The starting design is a 63-residue minibinder with two helices. Its first helix lies along the target, a PAS domain-containing protein from Parvibaculaceae, and supplies most of the interface. All structures and outcomes here are computed predictions, not measurements.

Target: MRDNGPGREVPGWSTPAFDPNFVRSVKTPFSGQYDDLPAVSNGMELTHVGREMLAYWHGTRGTNPMPDTSQISPKDFRELLPYSRYLSWEAADDLRIRVFGSALSTAFGADLTGTNLLDLMGPDQYDDELAAFKMLHGQPCGSVTIRRSYIAGGGSREIELLHLPVAAISNSGDGMTNGDRIIGSIMLREVPDHWDGTSDRSKPMDLLERSFIDIGFGVPDGAEL

Starting binder: NEEELEELKIEYLMLKLELFVKEDNPDDSNEEEIEELKEELEEVKEEIRELIEEMEEEEEEEE

Modelled complex:
């Protein structure tokens, strides 16, 4: 299967995406570390899923600035996978979605695996989003954004997007940092009692808030990117 | 069957990520493992497709 298109349609019944009981049952990751867990620089609390992903990432990196891709073991964060995405820098303007969680596919109405994440940005947001994604490895740091996602039948919901850097093991032989990775999670800030519909993918998500996570190297200045 | 579908999707995601990491850094020692992962991935993908079709048929028959 080649997933180079804009995504594959997913039936709306295919998973109980963002079901509160399912979300609350997410187990602590096998290698999660909660001692000295980095905090979001503006003091906000992460969703349960985001906190567990950060704990996994933090425990996996140990004393290094970030994990490398060989340390990423999906068995160790199995319960987070439905809410996860794994991204790969394939070029300066190509941040490719390599794994797109099943709950995310249901919420957005498509499996976006294989798409360039940057192609999903609105034209007015592109430069700022690109800069923010590059800071993950450049600072380095983590990032958290809060976005408003619009629902196809009307209404909207706020989502938390967490992104954390993962280092490439090897280059393609050109000496560039091609192959740097990003692991992330997406979760509703307020999980509804009932399924509220799929996202309207014709509308870019509104950026409500952007903050960074100081992973030991500071964060970008507080200007909105 | 929703629990079964979710378990299959999680397995699919695990295999896909494991395959991606291994293909990104291939060597002679993991070529057979990569081929085995590709086979497992296709098997799980087919199981997911079949279960989805079964569930859609059940939903239509409830009319």
């Amino acid at each position: 299967m080649r997933d180079n298109g804009p995504g594959r349609e997913v039936p709306g019944w295919s998973t109980p995406a963002f079901d509160p009981n399912f979300v609350r049952s997410v187990k602590t990751p096998f290698s999660g570390q909660y001692d000295d867990l980095p905090a979001v620089s503006n003091g906000m609390e992460l969703t349960h899923v985001g906190r567990e992903m950060l704990a996994y990432w933090h425990g996996t990196r140990g004393t290094n600035p970030m994990p490398d891709t060989s340390q990423i073991s999906p068995k160790d964060f199995r319960e987070l996978l439905p809410y996860s995405r794994y991204l790969s820098w394939e070029a300066a303007d190509d941040l490719r979605i390599r794994v797109f969680g099943s709950a995310l596919s249901t919420a957005f109405g498509a499996d976006l695996t294989g798409t360039n994440l940057l192609d999903l940005m609105g034209p007015d947001q592109y430069d700022d989003e690109l800069a923010a994604f590059k800071m993950l490895h450049g600072q380095p740091c983590g990032s958290v954004t809060i976005r408003r996602s619009y629902i196809a039948g009307g209404g909207s919901r706020e989502i938390e997007l967490l992104h954390l850097p993962v280092a490439a093991i090897s280059n393609s032989g050109d000496g560039m940092t091609n192959g740097d990775r990003i692991i992330g999670s997406i979760m509703l800030r307020e999980v509804p009692d009932h399924w509220d519909g799929t996202s309207d993918r014709s509308k870019p998500m509104d950026l409500l808030e952007r903050s960074f996570i100081d992973i030991g190297f500071g964060v970008p200045d507080g200007a909105e990117l | 069957n929703e629990e079964e579908l979710e378990e299959l999707k999680i397995e699919y995601l695990m295999l896909k990520l494991e395959l991606f990491v291994k293909e990104d850094n291939p060597d002679d020692s993991n070529e057979e493992e990569i081929e085995e992962l590709k086979e497992e991935l296709e098997e799980v993908k087919e199981e997911i497709r079949e279960l989805i079709e079964e569930m859609e048929e059940e939903e239509e028959e409830e009319e």

The binder's Leu13, Met14, Leu17 and Phe20 cover a largely hydrophobic patch that includes target Pro74, Phe77, Leu81, Tyr86 and Val99. Around it, binder Glu7, Glu18 and Asp24 form salt bridges with target Arg78, Lys75 and Arg181, respectively. Each mutant is made from, and compared with, the best design so far, called the baseline.

Changing glutamate 7 to lysine and glutamate 18 to valine gives a mutant that ranks worse. Both salt bridges disappear: Lys7 only grazes target Arg78, and Val18 rests on target Pro74 instead of pairing with Lys75. This basic edge of the target probably prefers acidic partners.

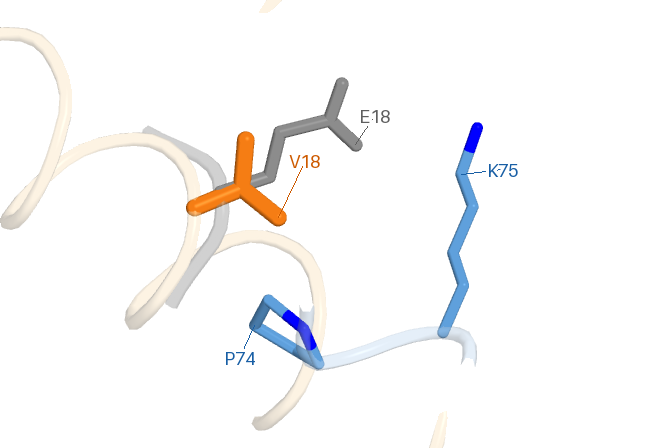
Glutamate 18 to valine near target Pro74 and Lys75, with the old side chain gray, the new one orange and target residues blue. These views use one predicted model apiece and draw its polar contacts as dashes; the text goes by what most predictions agree on, which may be fewer bonds.

With leucine 17 to methionine and lysine 45 to methionine, the design ranks worse. Met17 keeps leucine's target partners and adds Ile72, while position 45, on the second helix, loses a faint touch with target Met1. The contacts do not explain the drop.

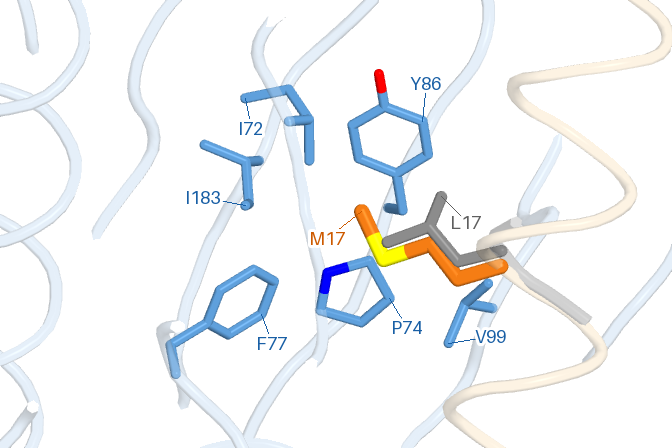
Leucine 17 to methionine among target Ile72, Pro74, Phe77, Tyr86 and Val99.

Leucine 17 to phenylalanine, paired with valine 21 to leucine, ranks about the same, and neither change is kept. Phe17 adds target Ile72 and Leu81 to its neighbors. Leu21 reaches target Ile72, Pro74 and Tyr86, where valine only brushed Thr69. However, binder Phe20 loses target Arg181, which may offset the extra packing.

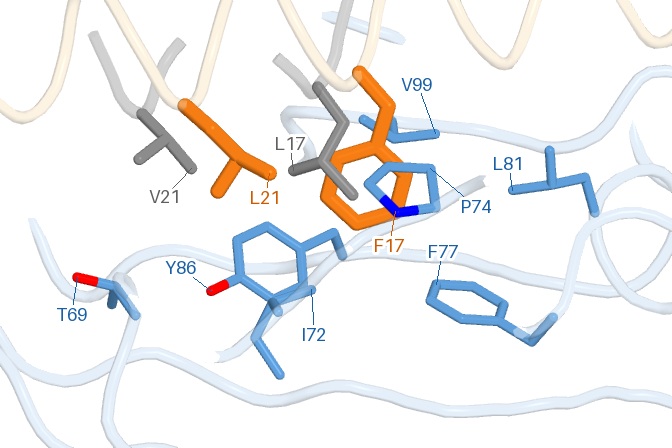
Leucine 17 to phenylalanine and valine 21 to leucine, with target Ile72, Pro74, Leu81 and Tyr86.

A mutant combining leucine 13 to methionine, leucine 17 to proline and glutamate 18 to glutamine ranks far worse. It cannot be placed reliably on the target. Proline is the likeliest cause, since it lacks the backbone NH that a helix needs and replaces a leucine seated against target Phe77, Tyr86 and Val99, but the other changes may contribute.

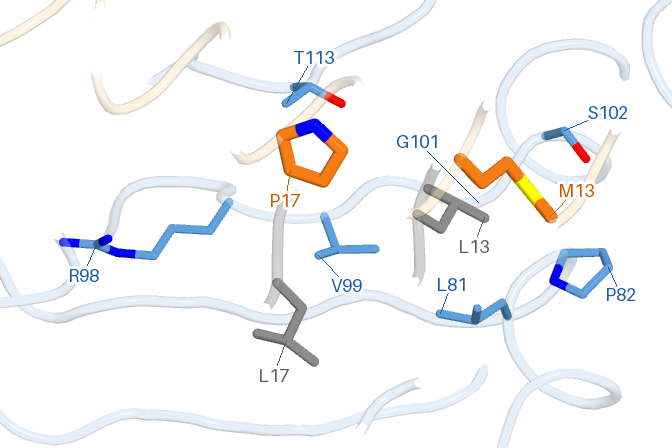
Leucine 13 to methionine and leucine 17 to proline, with target Leu81, Val99 and Gly101.

On the second helix, lysine 45 to arginine, glutamate 53 to alanine and glutamate 56 to lysine together rank worse. None of these positions holds a lasting target contact before or after, so the interface offers no clear reason. The shift toward positive charge might matter.

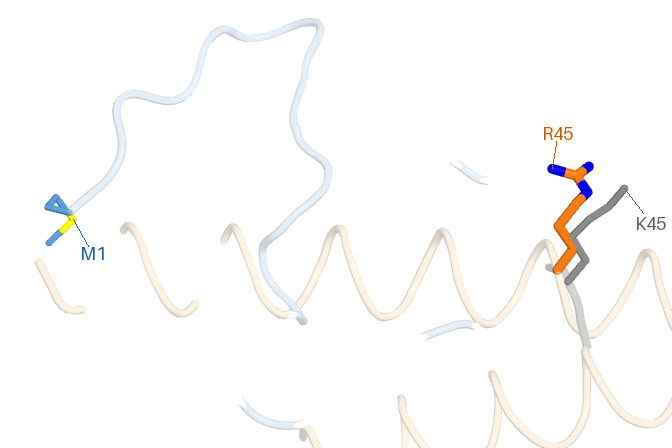
Lysine 45 to arginine, with target Met1.

Changing methionine 14 to glutamate and glutamate 63 to glutamine gives a mutant that ranks better and becomes the baseline. Glu14 lies against target Pro74, Lys75, Arg78 and Leu81, as methionine did, and adds a salt bridge to Arg78. Binder Asn25 also moves from target Ile169 to Ser70. Position 63 stays off the interface, so the new charge pair is the plausible benefit, although it is not tested alone.

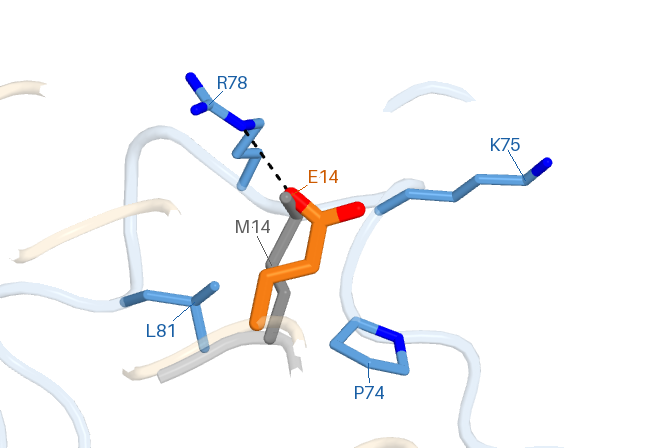
Methionine 14 to glutamate beside target Pro74, Lys75, Arg78 and Leu81.

With glutamate 14 to aspartate and lysine 45 to alanine, the design ranks far worse. Asp14 forms salt bridges with target Lys75 and Arg78, but of glutamate's packing it retains only that with Pro74. Position 45 has no persistent partner in either form. Charge alone seems insufficient at position 14, where glutamate's extra methylene may help fill the site.

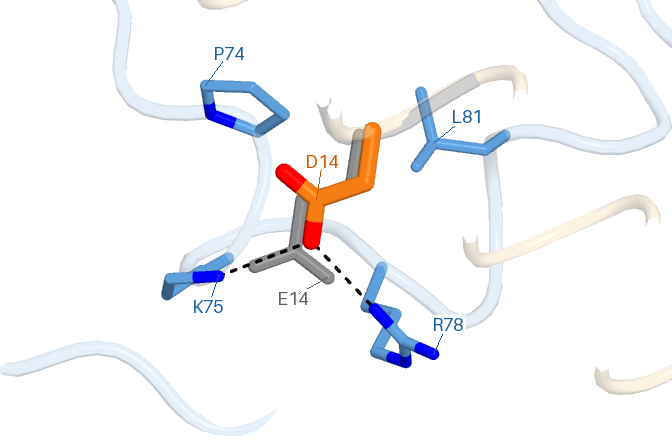
Glutamate 14 to aspartate beside target Pro74, Lys75, Arg78 and Leu81.

Glutamate 2 to serine, together with aspartate 24 to tryptophan, ranks far worse. Ser2 gives up a hydrogen bond to target Ser14, and Trp24 leans on target Arg181 without pairing with its charge. The binder shifts, and its Glu6 loses a hydrogen bond to target Ser102. Added bulk apparently cannot replace these polar links.

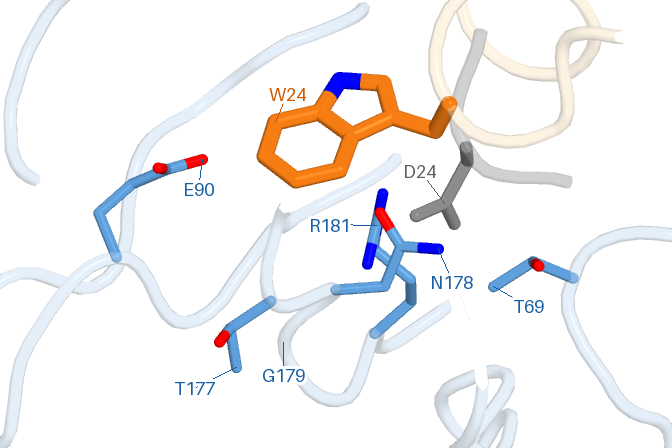
Aspartate 24 to tryptophan near target Thr69, Asn178 and Arg181.

The mutant carrying leucine 5 to lysine and leucine 13 to glutamate ranks far worse, and no trustworthy placement emerges. In the baseline, Leu5 touches target Trp13, while binder Leu13 fits against target Leu81, Gly101 and Ser102. Burying charges at these sites would probably cost favorable interactions with water.

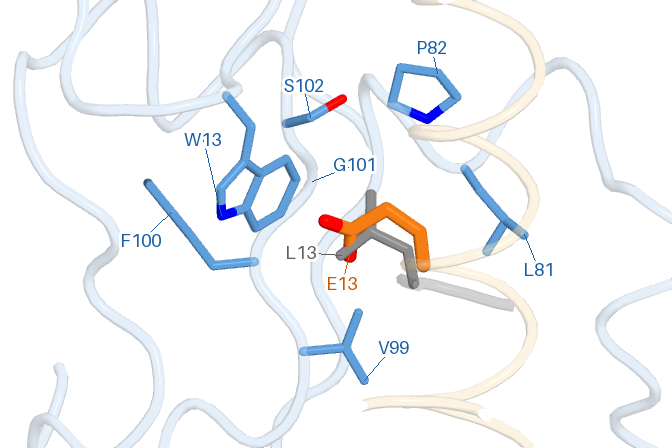
Leucine 13 to glutamate, with target Trp13, Leu81, Gly101 and Ser102.

Combining glutamate 6 to proline, isoleucine 10 to leucine and aspartate 24 to leucine ranks far worse, leaving the binder's position uncertain. The changes remove the groups that bond to target Ser102 and Arg181 and reshape the side chain against Arg78 and Pro82. Proline may also distort the helix, but these effects cannot be separated.

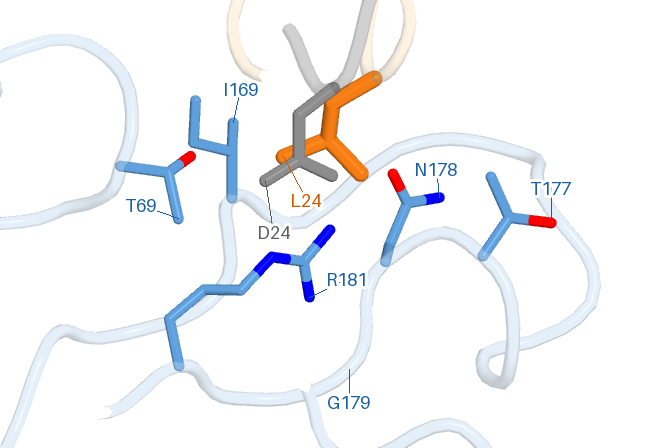
Aspartate 24 to leucine, with target Thr69, Ile169 and Arg181.

After glutamate 2 to tryptophan and leucine 13 to arginine, the design ranks far worse. Trp2 touches target Ser14 without glutamate's hydrogen bond. Arg13 leaves target Leu81 but gains hydrogen bonds to Ser105 and the Phe100 backbone, plus a salt bridge to Asp111. These look attractive, yet they may not repay the cost of placing a large charged group where leucine fitted.

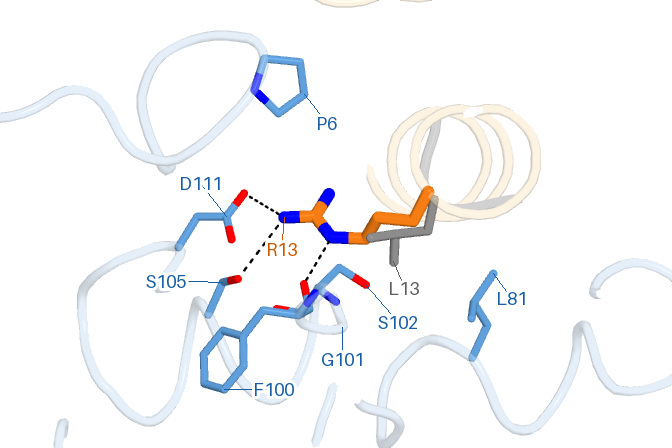
Leucine 13 to arginine among target Leu81, Phe100, Ser105 and Asp111.

Glutamate 6 to tyrosine, paired with isoleucine 10 to lysine, ranks better, and both changes enter the baseline. Tyr6 trades the hydrogen bond to target Ser102 for broader packing, adding Ala17, Phe22 and Pro82 to the existing contact with Pro16. Lys10 keeps isoleucine's contacts with target Arg78 and Pro82 and forms a salt bridge with Glu79. Together these gains appear to outweigh having lysine near the positive Arg78.

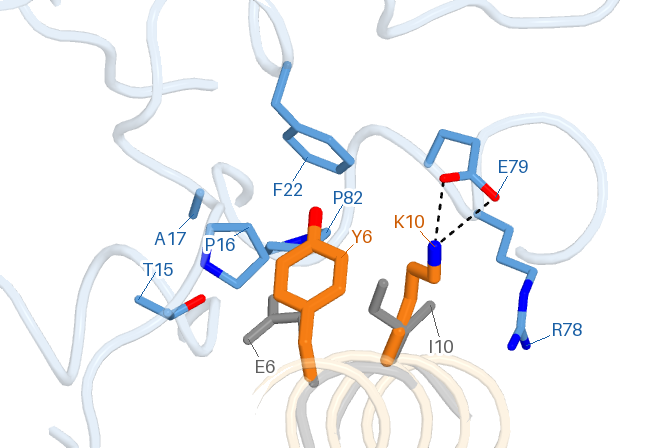
Glutamate 6 to tyrosine and isoleucine 10 to lysine, with target Pro16, Phe22, Arg78, Glu79 and Pro82.

A mutant with glutamate 2 to tyrosine, valine 21 to leucine and asparagine 25 to serine ranks better and becomes the baseline. Tyr2 meets target Phe18, whereas glutamate only skimmed Ser14 and Pro16. Leu21 extends beyond target Ile72 to Pro74 and Tyr86, while Ser25 releases target Thr69 and Ser70. The binder shifts, bringing its Lys9 and Tyr12 onto target Trp13 and its Tyr6 off target Pro16 and Ala17. Added hydrophobic contact probably helps, though Leu21 brought no net gain earlier alongside Phe17.

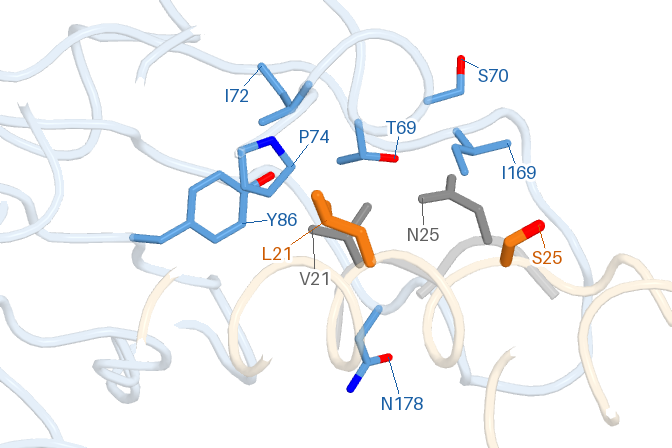
Valine 21 to leucine and asparagine 25 to serine, with target Thr69, Ser70, Ile72, Pro74 and Tyr86.

Changing leucine 21 to valine and aspartate 24 to proline makes the design rank worse. Val21 scarcely reaches target Ile72 and Tyr86, and Pro24 loses the salt bridge to target Arg181. The binder moves again, and its Lys9 and Tyr12 leave target Trp13. Either change could be responsible.

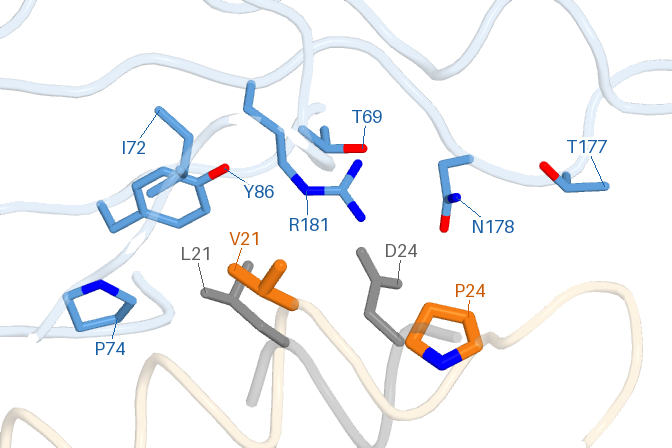
Leucine 21 to valine and aspartate 24 to proline, with target Ile72, Pro74, Tyr86 and Arg181.

With phenylalanine 20 to glutamate and asparagine 30 to histidine, the mutant ranks about level with the baseline, which stays as it is. Glu20 still lies against target Tyr86 and Arg98, and exchanges contact with Arg181 for a salt bridge to target Arg2. Position 30 remains off the interface. In this arginine-rich area, charge pairing may compensate for the lost ring.

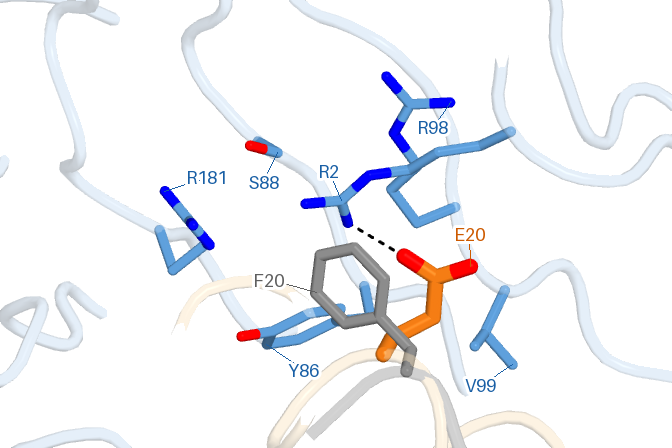
Phenylalanine 20 to glutamate among target Arg2, Tyr86, Arg98 and Arg181.

The best design overall carries Tyr2, Tyr6, Lys10, Glu14, Leu21, Ser25 and Gln63. It ranks far better than the start, and its interface is predicted with confidence.

Final binder: NYEELYELKKEYLELKLELFLKEDSPDDSNEEEIEELKEELEEVKEEIRELIEEMEEEEEEEQ

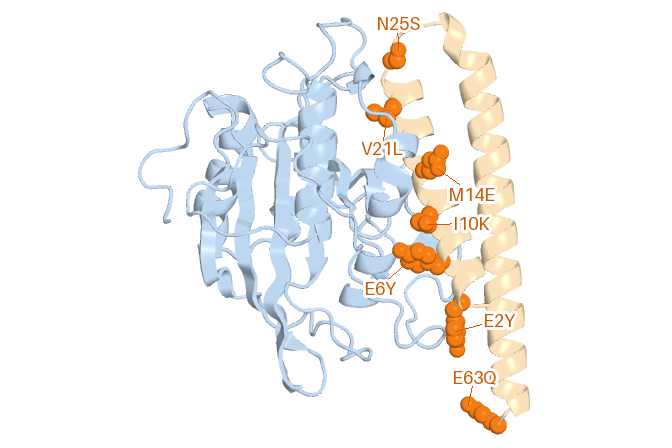
The final complex, with the target pale blue, the binder pale orange and side chains that differ from the start as orange spheres.

Against this target, the predictions favor an unbroken helix with a hydrophobic center: leucine 13 against target Leu81 and Gly101, leucine 17 against target Pro74, Phe77, Tyr86 and Val99, and leucine 21 reaching target Ile72 and Tyr86. Near the start of the helix, they favor tyrosines at binder positions 2 and 6, facing target Phe18 and Pro82. Binder position 20 appears to accept either phenylalanine or glutamate.

Around that center, they favor matched charges: binder glutamates 7 and 14 for target Arg78, lysine 10 for target Glu79, and aspartate 24 for target Arg181. They disfavor proline in the first helix, a charge at binder position 13, the shorter aspartate at 14, and loss of the acids at 7, 18 or 24. Because every mutant combines changes, each of these single-position preferences remains an inference.